Q: What is the starting design, and how does it sit on its target?

A: It is an antibody Fv against a transcriptional regulator from Acidithiobacillus. All structures and outcomes here are computed predictions for the interface, not measurements.

Target: MNILKEARHPLSRRVFARKMGVSAEAVRKWELLLDKGASIPAGRVLPLVRATEYRISPHELRPDLYPDPNWVPFGAETRVKGEML

Starting design: VH: DVQLQESGPSLVKPSQTLSLTCSVTGDSVTSNAWSWIRKFPGNRLEYMGFVLSNGSTSYNPSLKSRISITRDTSKNQYYLDLNSVTTEDTATYYCANANGDYWGQGTLVTVSA VL: DIVLTQSPATLSVTPGNSVSLSCRASQSVDDELHWYQQKSHESPRLLIKYASTLLSGIPSRFSGSGSGTDFTLSINSVETEDFGMYFCQQDDASPFTFGGGTKLEIK

Folding the sequences together gives this model.
């Protein structure tokens, strides 16, 4: 299970894609990239992090672009701590 | 490079808790999602649940009140606890990464008085 | 729960012949349907992910097709090492579920 599929759990690919405002095919392509150890597009990192409700961090998706593992977008800090799923 | 190995008792009495350990080498237990899967006599497989890289868990609803999956990052292990077992819990138990490309060898657990 | 129904339950085949194994889901799982082989006394081995993507090291005589609810695993020119159990598994929706399996045996 790639980290995006982990983070969208329990949502199906279709439901997650609708929540994010993209096609299910786009989510499928990103998951295939992650399965191959490849990177997702830089412009999709923050939208994906938000759509997972911060269950993954920008660092976990693109450590080359977000080298601080604790960095979060402004206003997201309380969602990263503790009970957030 | 990733290797998984189950360990624990092979015999458990009814009403007790079945506790198993999966030892992970070649990857950090916090860097992946890790699963417990069991195979009953008669070749039926059941996906019991998993722990995500962030520590969140997902359990099969048929086991929800009885199952717990936990991790110990210092030992690089993750665990299965299954409470209140019956003879119907007799199975071969597997640990695996959630992607399904790495599996332990499996351990047979018999529940009998 | 998504029920995966595999048919036939047992498939007897002479080596060299080709076979197809069916997996039908009770609701759409898109392409999140995976195929495993399990031989006696071994752990499951992942053959195919996402209905049709063959894993590295799996012989090219294996292929998968389908999407939604109807999926097929095909083996061209079955070899003696191919006998054993075959399971489909979905991870589109929780709980993740396996099919009941197809036993591939020598005729």
């Amino acid at each position: 299970m790639n980290i995006l599929k982990e983070a969208r759990h329990p949502l199906s690919r279709r439901v997650f894609a609708r929540k994010m405002g993209v096609s299910a095919e786009a989510v499928r392509k990103w998951e295939l990239l992650l399965d191959k150890g490849a990177s997702i597009p830089a412009g999709r990192v923050l939208p994906l992090v938000r759509a997972t409700e911060y269950r993954i961090s920008p660092h976990e998706l693109r450590p080359d672009l977000y080298p601080d593992p604790n960095w979060v977008p402004f206003g997201a800090e309380t969602r990263v701590k503790g009970e957030m799923l | 490079d990733v290797q998984l190995q189950e360990s624990g008792p092979s015999l458990v009495k009814p009403s007790q808790t079945l506790s198993l350990t999966c030892s992970v080498t070649g990857d950090s237990v916090t860097s992946n999602a890790w699963s417990w899967i069991r195979k009953f006599p008669g070749n039926r497989l059941e996906y019991m649940g998993f722990v995500l890289s962030n520590g969140s868990t997902s359990y099969n609803p048929s086991l929800k009140s009885r199952i717990s999956i936990t991790r110990d990052t210092s030992k690089n292990q993750y665990y299965l606890d299954l409470n209140s077992v019956t003879t119907e819990d007799t199975a071969t138990y597997y640990c695996a990464n959630a992607n399904g490309d790495y599996w332990g060898q499996g351990t047979l657990v018999t529940v009998s008085a | 729960d998504i029920v995966l129904t595999q048919s036939p339950a047992t498939l007897s085949v002479t080596p060299g012949n080709s076979v197809s194994l069916s997996c039908r889901a009770s609701q759409s799982v898109d392409d999140e349907l995976h195929w495993y082989q399990q031989k006696s006394h071994e752990s499951p081995r992942l053959l195919i992910k996402y209905a049709s993507t063959l894993l590295s090291g799996i012989p090219s005589r294996f292929s998968g097709s389908g999407s939604g609810t109807d999926f097929t695993l095909s083996i061209n020119s079955v070899e003696t090492e191919d006998f054993g159990m075959y399971f489909c598994q979905q991870d589109d929706a929780s709980p993740f579920t396996f099919g009941g399996g197809t036993k591939l045996e020598i005729k």

Numbering is sequential along each chain. Binder residues carry VH or VL, and unlabelled residues are the target's. The Fv sits mainly on the target's N-terminal stretch, with VH touching M1, E6 and H9. Acidic residues in VL CDR1 and CDR3 form salt bridges with K5, R8, R13 and R14. Each variant is compared with the reference, the best design so far.

Q: Does VL D31A + VL D92N weaken or strengthen binding?

A: It is predicted to weaken it. In the reference, VL D31 pairs with R13 and rests against R28, while VL D92 grazes L11, S12 and R13. The variant has no reliable pose. Removing two negative charges beside a basic patch is a plausible cause, though their effects can't be separated.

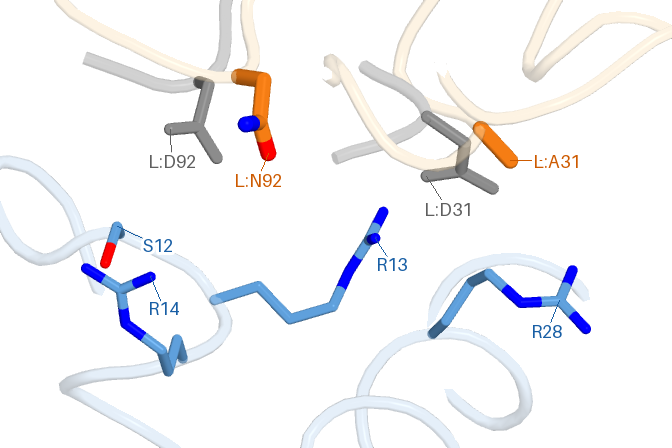
VL D31A + VL D92N near target S12, R13, R14 and R28, with old side chains gray, new ones orange and target residues blue. Throughout, dashed lines are the polar contacts of just the one model drawn; the text goes by what most predictions agree on, which may be fewer bonds.

Q: Is the VH S53T variant a stronger binder?

A: Yes, it is predicted to be stronger, and it becomes the reference. This CDR2 threonine keeps both of serine's hydrogen bonds to E6, adding only a methyl group. Elsewhere, VL D30 switches from R14 to R13, VL D92 gains a hydrogen bond to the R13 backbone, and VH loses some packing against M1 and E6. The gain may come from this resettling, since the local bonds don't explain it.

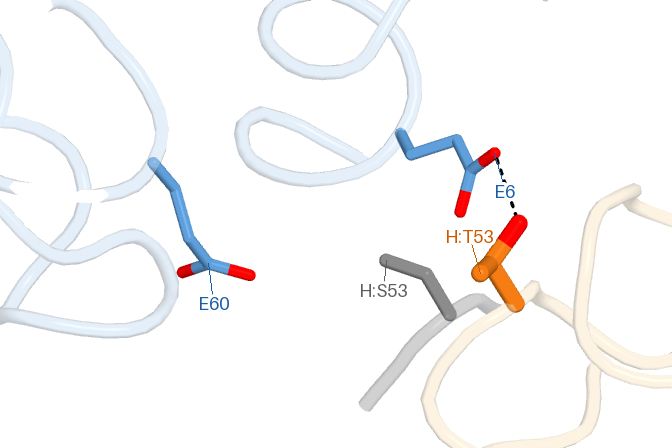
VH S53T with target E6 and E60.

Q: Is VL D92V bad news for binding?

A: Yes, predicted binding suffers badly. The aspartate lies against S12 and hydrogen-bonds to the R13 backbone, but with valine no dependable pose emerges. A branched, nonpolar side chain probably fits this polar spot poorly.

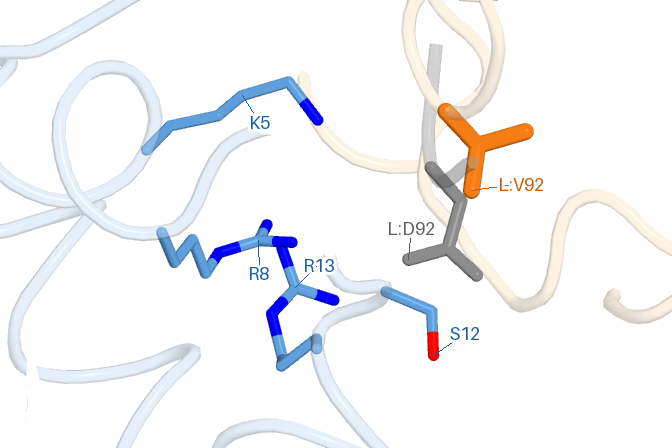
VL D92V with target K5, R8, S12 and R13.

Q: Does VH S58I + VL Y50F weaken or strengthen binding?

A: Neither; predicted binding is steady, and the reference stays. Both CDR2 positions lose a hydroxyl, removing the hydrogen bonds from VH S58 to H9 and from VL Y50 to D35. The Fv adopts a different pose, where the phenylalanine meets K5 and H9 and the isoleucine has no consistent partner. The tie therefore says little about those bonds in the original pose.

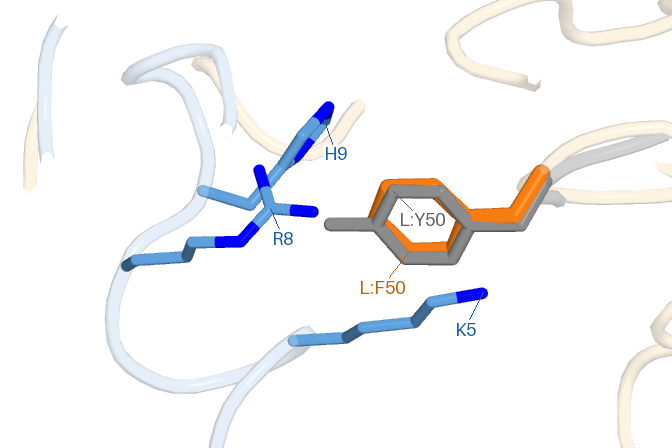
VL Y50F with target K5, R8 and H9, the old binder laid onto the new pose.

Q: Is the VL Y50K variant a stronger binder?

A: Yes, the prediction is stronger, making it the new reference. Tyrosine's bond to D35 goes, and lysine sits near the like charges of K5 and R13. VL D31 also loses a salt bridge with R28, while VH N99 gains a hydrogen bond to the M1 backbone. These contacts don't readily explain the improvement, although nearby D35 could favor a positive charge.

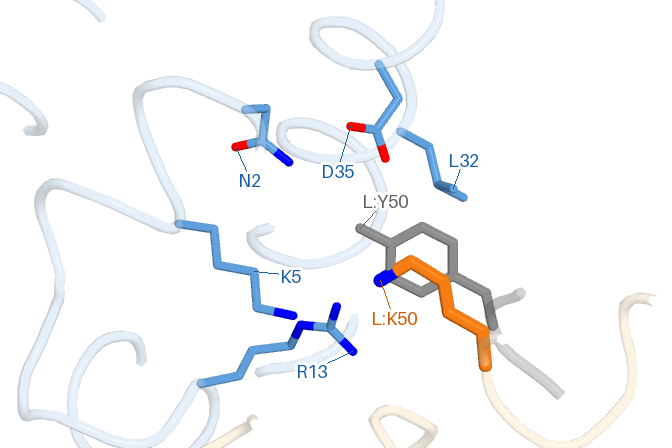
VL Y50K with target N2, K5, R13, L32 and D35.

Q: Is VH L52R + VL K50E bad news for binding?

A: Yes, binding is expected to suffer. The CDR2 arginine keeps leucine's contact with E6 and adds hydrogen bonds to the E6 and H9 backbones, but it approaches positive R55. The glutamate trades lysine's closeness to K5 and R13 for closeness to negative D35. Either repulsion could be responsible.

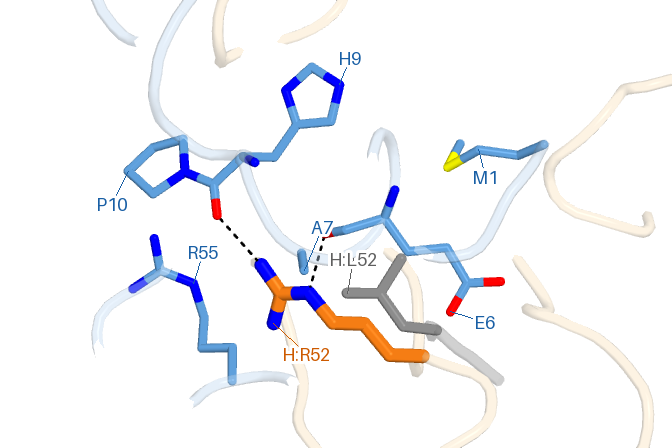
VH L52R with target M1, E6, H9 and R55.

Q: Does VH S56L weaken or strengthen binding?

A: Neither; it holds steady in the prediction and isn't kept. This CDR2 serine has no regular partner, whereas leucine reaches R55 and K81. VH N54 gains a bond to the R55 backbone, but VH F50 loses contact with H9. Touching long, charged side chains at the interface edge seems to add little.

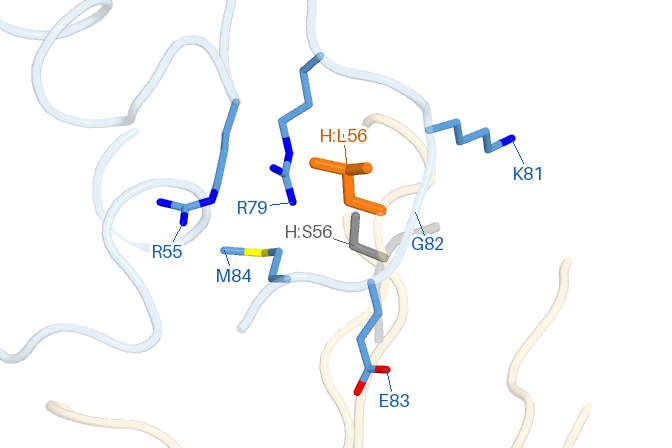
VH S56L with target R55, K81 and neighboring loop residues.

Q: Is the VL E32Y variant a stronger binder?

A: No, it is predicted to be far weaker. The CDR1 glutamate bridges K5 and R13, despite having E31 close by. Tyrosine leaves the complex without a trustworthy pose, probably because a bulky, neutral ring can't replace a charge shared between two basic residues.

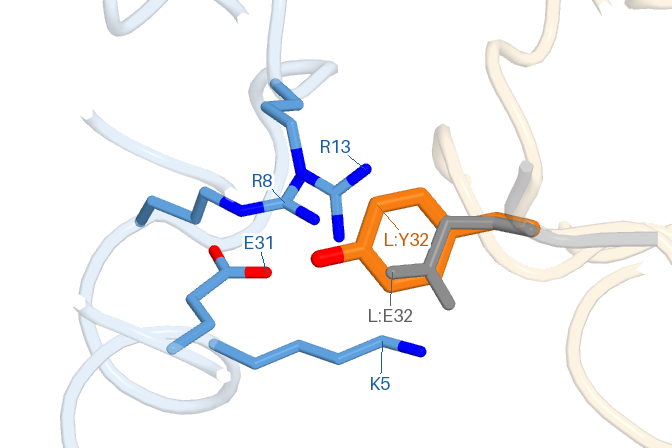
VL E32Y laid onto the earlier design's pose, with target K5, R8, R13 and E31.

Q: Is VH N99P + VL D92S bad news for binding?

A: No, the predicted news is neutral, so the reference stands. Proline in VH CDR3 loses asparagine's bond to the M1 backbone and only brushes M1. In this reference, VL D92 holds R8 through a salt bridge and a backbone hydrogen bond, and also contacts S12 and the R13 backbone. Serine merely skims S12. The tie is surprising given these losses, but suggests that a small polar residue can be tolerated where valine is not.

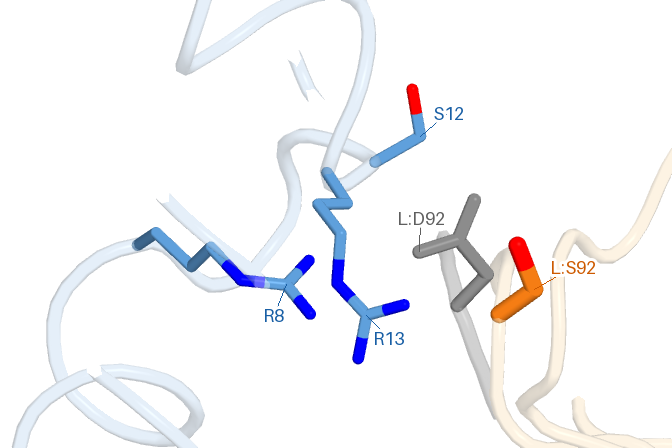
VL D92S with target R8, S12 and R13.

Q: Does VH F50Q weaken or strengthen binding?

A: Neither; computed binding stays about level, and the mutation isn't adopted. The CDR2 ring rests against H9, while glutamine only grazes M1. VH N54 picks up a bond to the R55 backbone. Either that compensates, or the ring contributes little here.

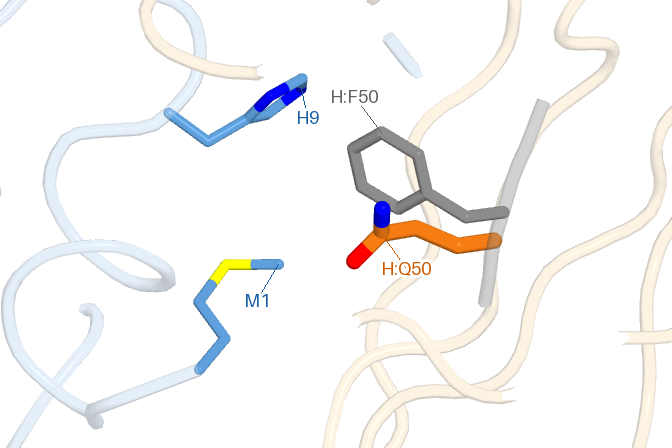
VH F50Q with target M1 and H9.

Q: Is the VL E32D variant a stronger binder?

A: No, it is a weaker binder in the prediction. Aspartate keeps the salt bridges to K5 and R13, adds one to R8 and remains near E31. However, it is one carbon shorter and no longer packs against R13. Alongside the tyrosine result, this suggests that both charge and reach matter.

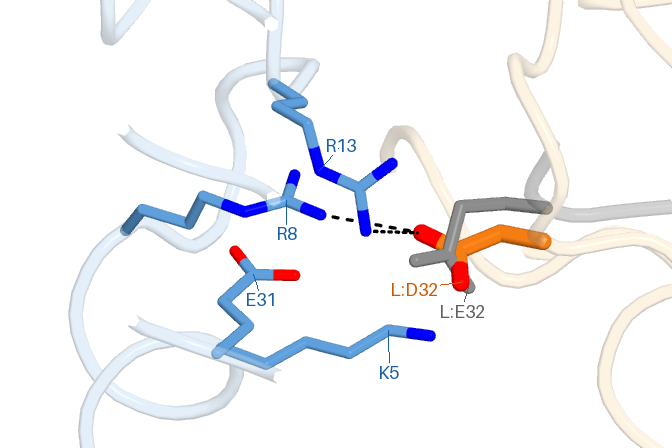
VL E32D with target K5, R8, R13 and E31.

Q: Is VL D91S + VL S94G bad news for binding?

A: No, good news: predicted binding rises sharply, and this becomes the reference. At VL 91, the salt bridge with K5 gives way to side-chain and backbone hydrogen bonds to the same residue. At VL 94, glycine gives up serine's bond to H9 and its packing against P10, but keeps the backbone-to-backbone bond with P10. VL F96 now meets H9, and VH F50 meets M1. Smaller side chains may let CDR3 settle more snugly, though neither mutation can be credited alone.

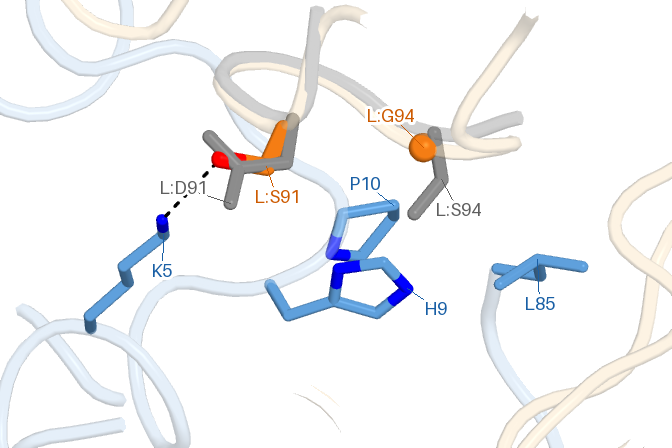
VL D91S + VL S94G with target K5, H9, P10 and L85.

Q: Does VL D30Y + VL P95I weaken or strengthen binding?

A: It greatly weakens predicted binding. Tyrosine exchanges the salt bridge with R13 for packing against R13, R14 and A24. The proline has no steady target contact, and isoleucine just touches H9, while VL F96 loses its H9 contact. The cost could lie in the missing charge, or in losing a proline that shapes CDR3.

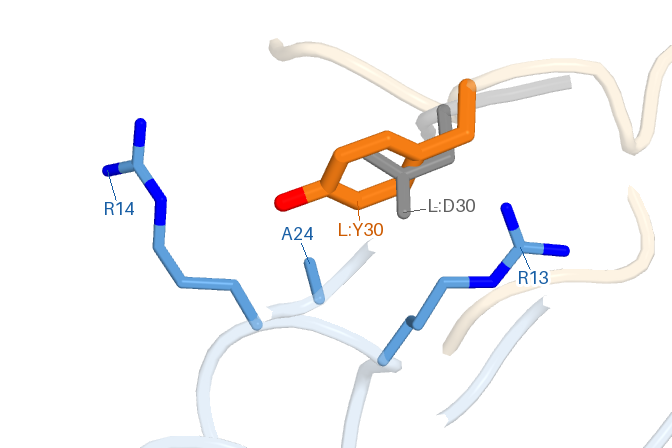
VL D30Y with target R13, R14 and A24.

Q: Is the VH S58N + VL G94T variant a stronger binder?

A: No, it is modelled as much weaker. Asparagine loses serine's hydrogen bond to H9 and hardly reaches that residue. Threonine presses against H9, and the backbone bond from VL 94 to P10 disappears. Both changes disturb the hold on the same target loop, so either could contribute.

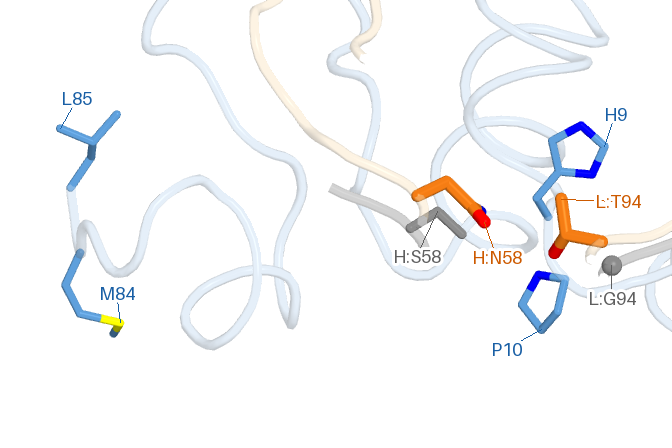
VH S58N + VL G94T with target H9, P10, M84 and L85.

Q: Is VL D30E + VL G94T bad news for binding?

A: Yes, expected binding falls steeply. Glutamate keeps the R13 salt bridge and adds one to R14, but threonine again trades the P10 backbone bond for contact with H9. The pose shifts, breaking the hydrogen bonds from VH S58 to H9 and from VL D92 to R8. Since both variants with VL G94T fare badly, a branched side chain there is the likeliest cause, although it never appears alone.

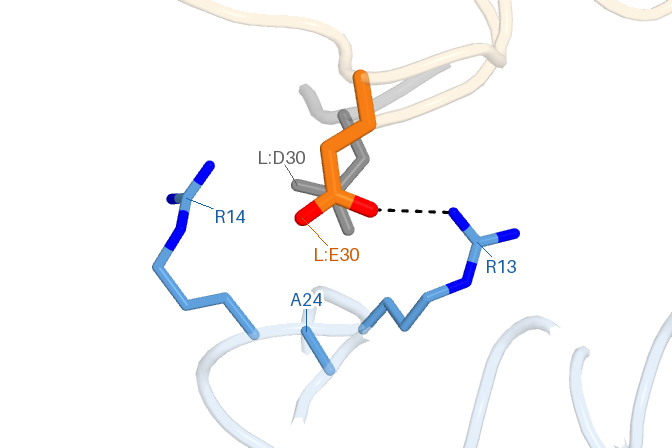
VL D30E with target R13, R14 and A24.

Q: Which design is best overall?

A: The one carrying VH S53T + VL Y50K + VL D91S + VL S94G. It is predicted to bind far better than the start, with a confidently modelled interface.

Final design: VH: DVQLQESGPSLVKPSQTLSLTCSVTGDSVTSNAWSWIRKFPGNRLEYMGFVLTNGSTSYNPSLKSRISITRDTSKNQYYLDLNSVTTEDTATYYCANANGDYWGQGTLVTVSA VL: DIVLTQSPATLSVTPGNSVSLSCRASQSVDDELHWYQQKSHESPRLLIKKASTLLSGIPSRFSGSGSGTDFTLSINSVETEDFGMYFCQQSDAGPFTFGGGTKLEIK

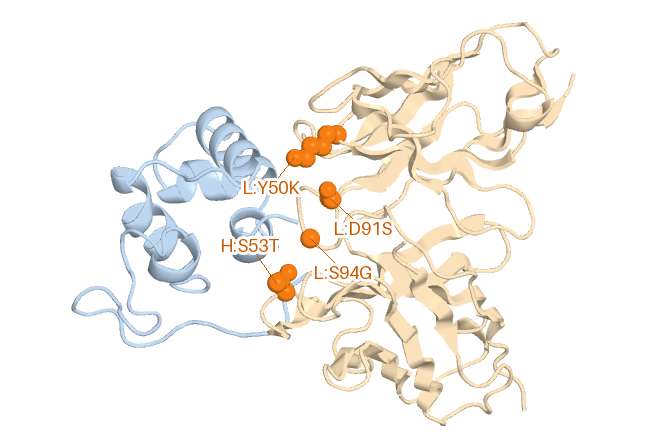
The whole final complex, with the target pale blue, the binder pale orange and side chains that differ from the start as orange spheres.

Q: What does this target want from a binder?

A: The predictions favor an acidic VL surface facing K5, R8 and R13. Glutamate at VL 32 has the clearest support, accompanied by aspartates at VL 30, 31 and 92, although VL 92 may tolerate serine. Acid isn't favored everywhere: VL 50 does best with lysine, which pairs with D35 in the final model.

They also favor small VL CDR3 residues, with serine at VL 91 bonding to K5 and glycine at VL 94 meeting the P10 backbone. VH T53 supplies hydrogen bonds to E6 and VH S58 to H9, while VH F50 and VL F96 cover M1 and H9.

The predictions argue against shortening VL E32 or replacing it with tyrosine, against valine at VL 92, and probably against threonine at VL 94. Extra salt bridges or peripheral contacts don't guarantee better predicted binding, especially when the backbone hydrogen bonds are lost.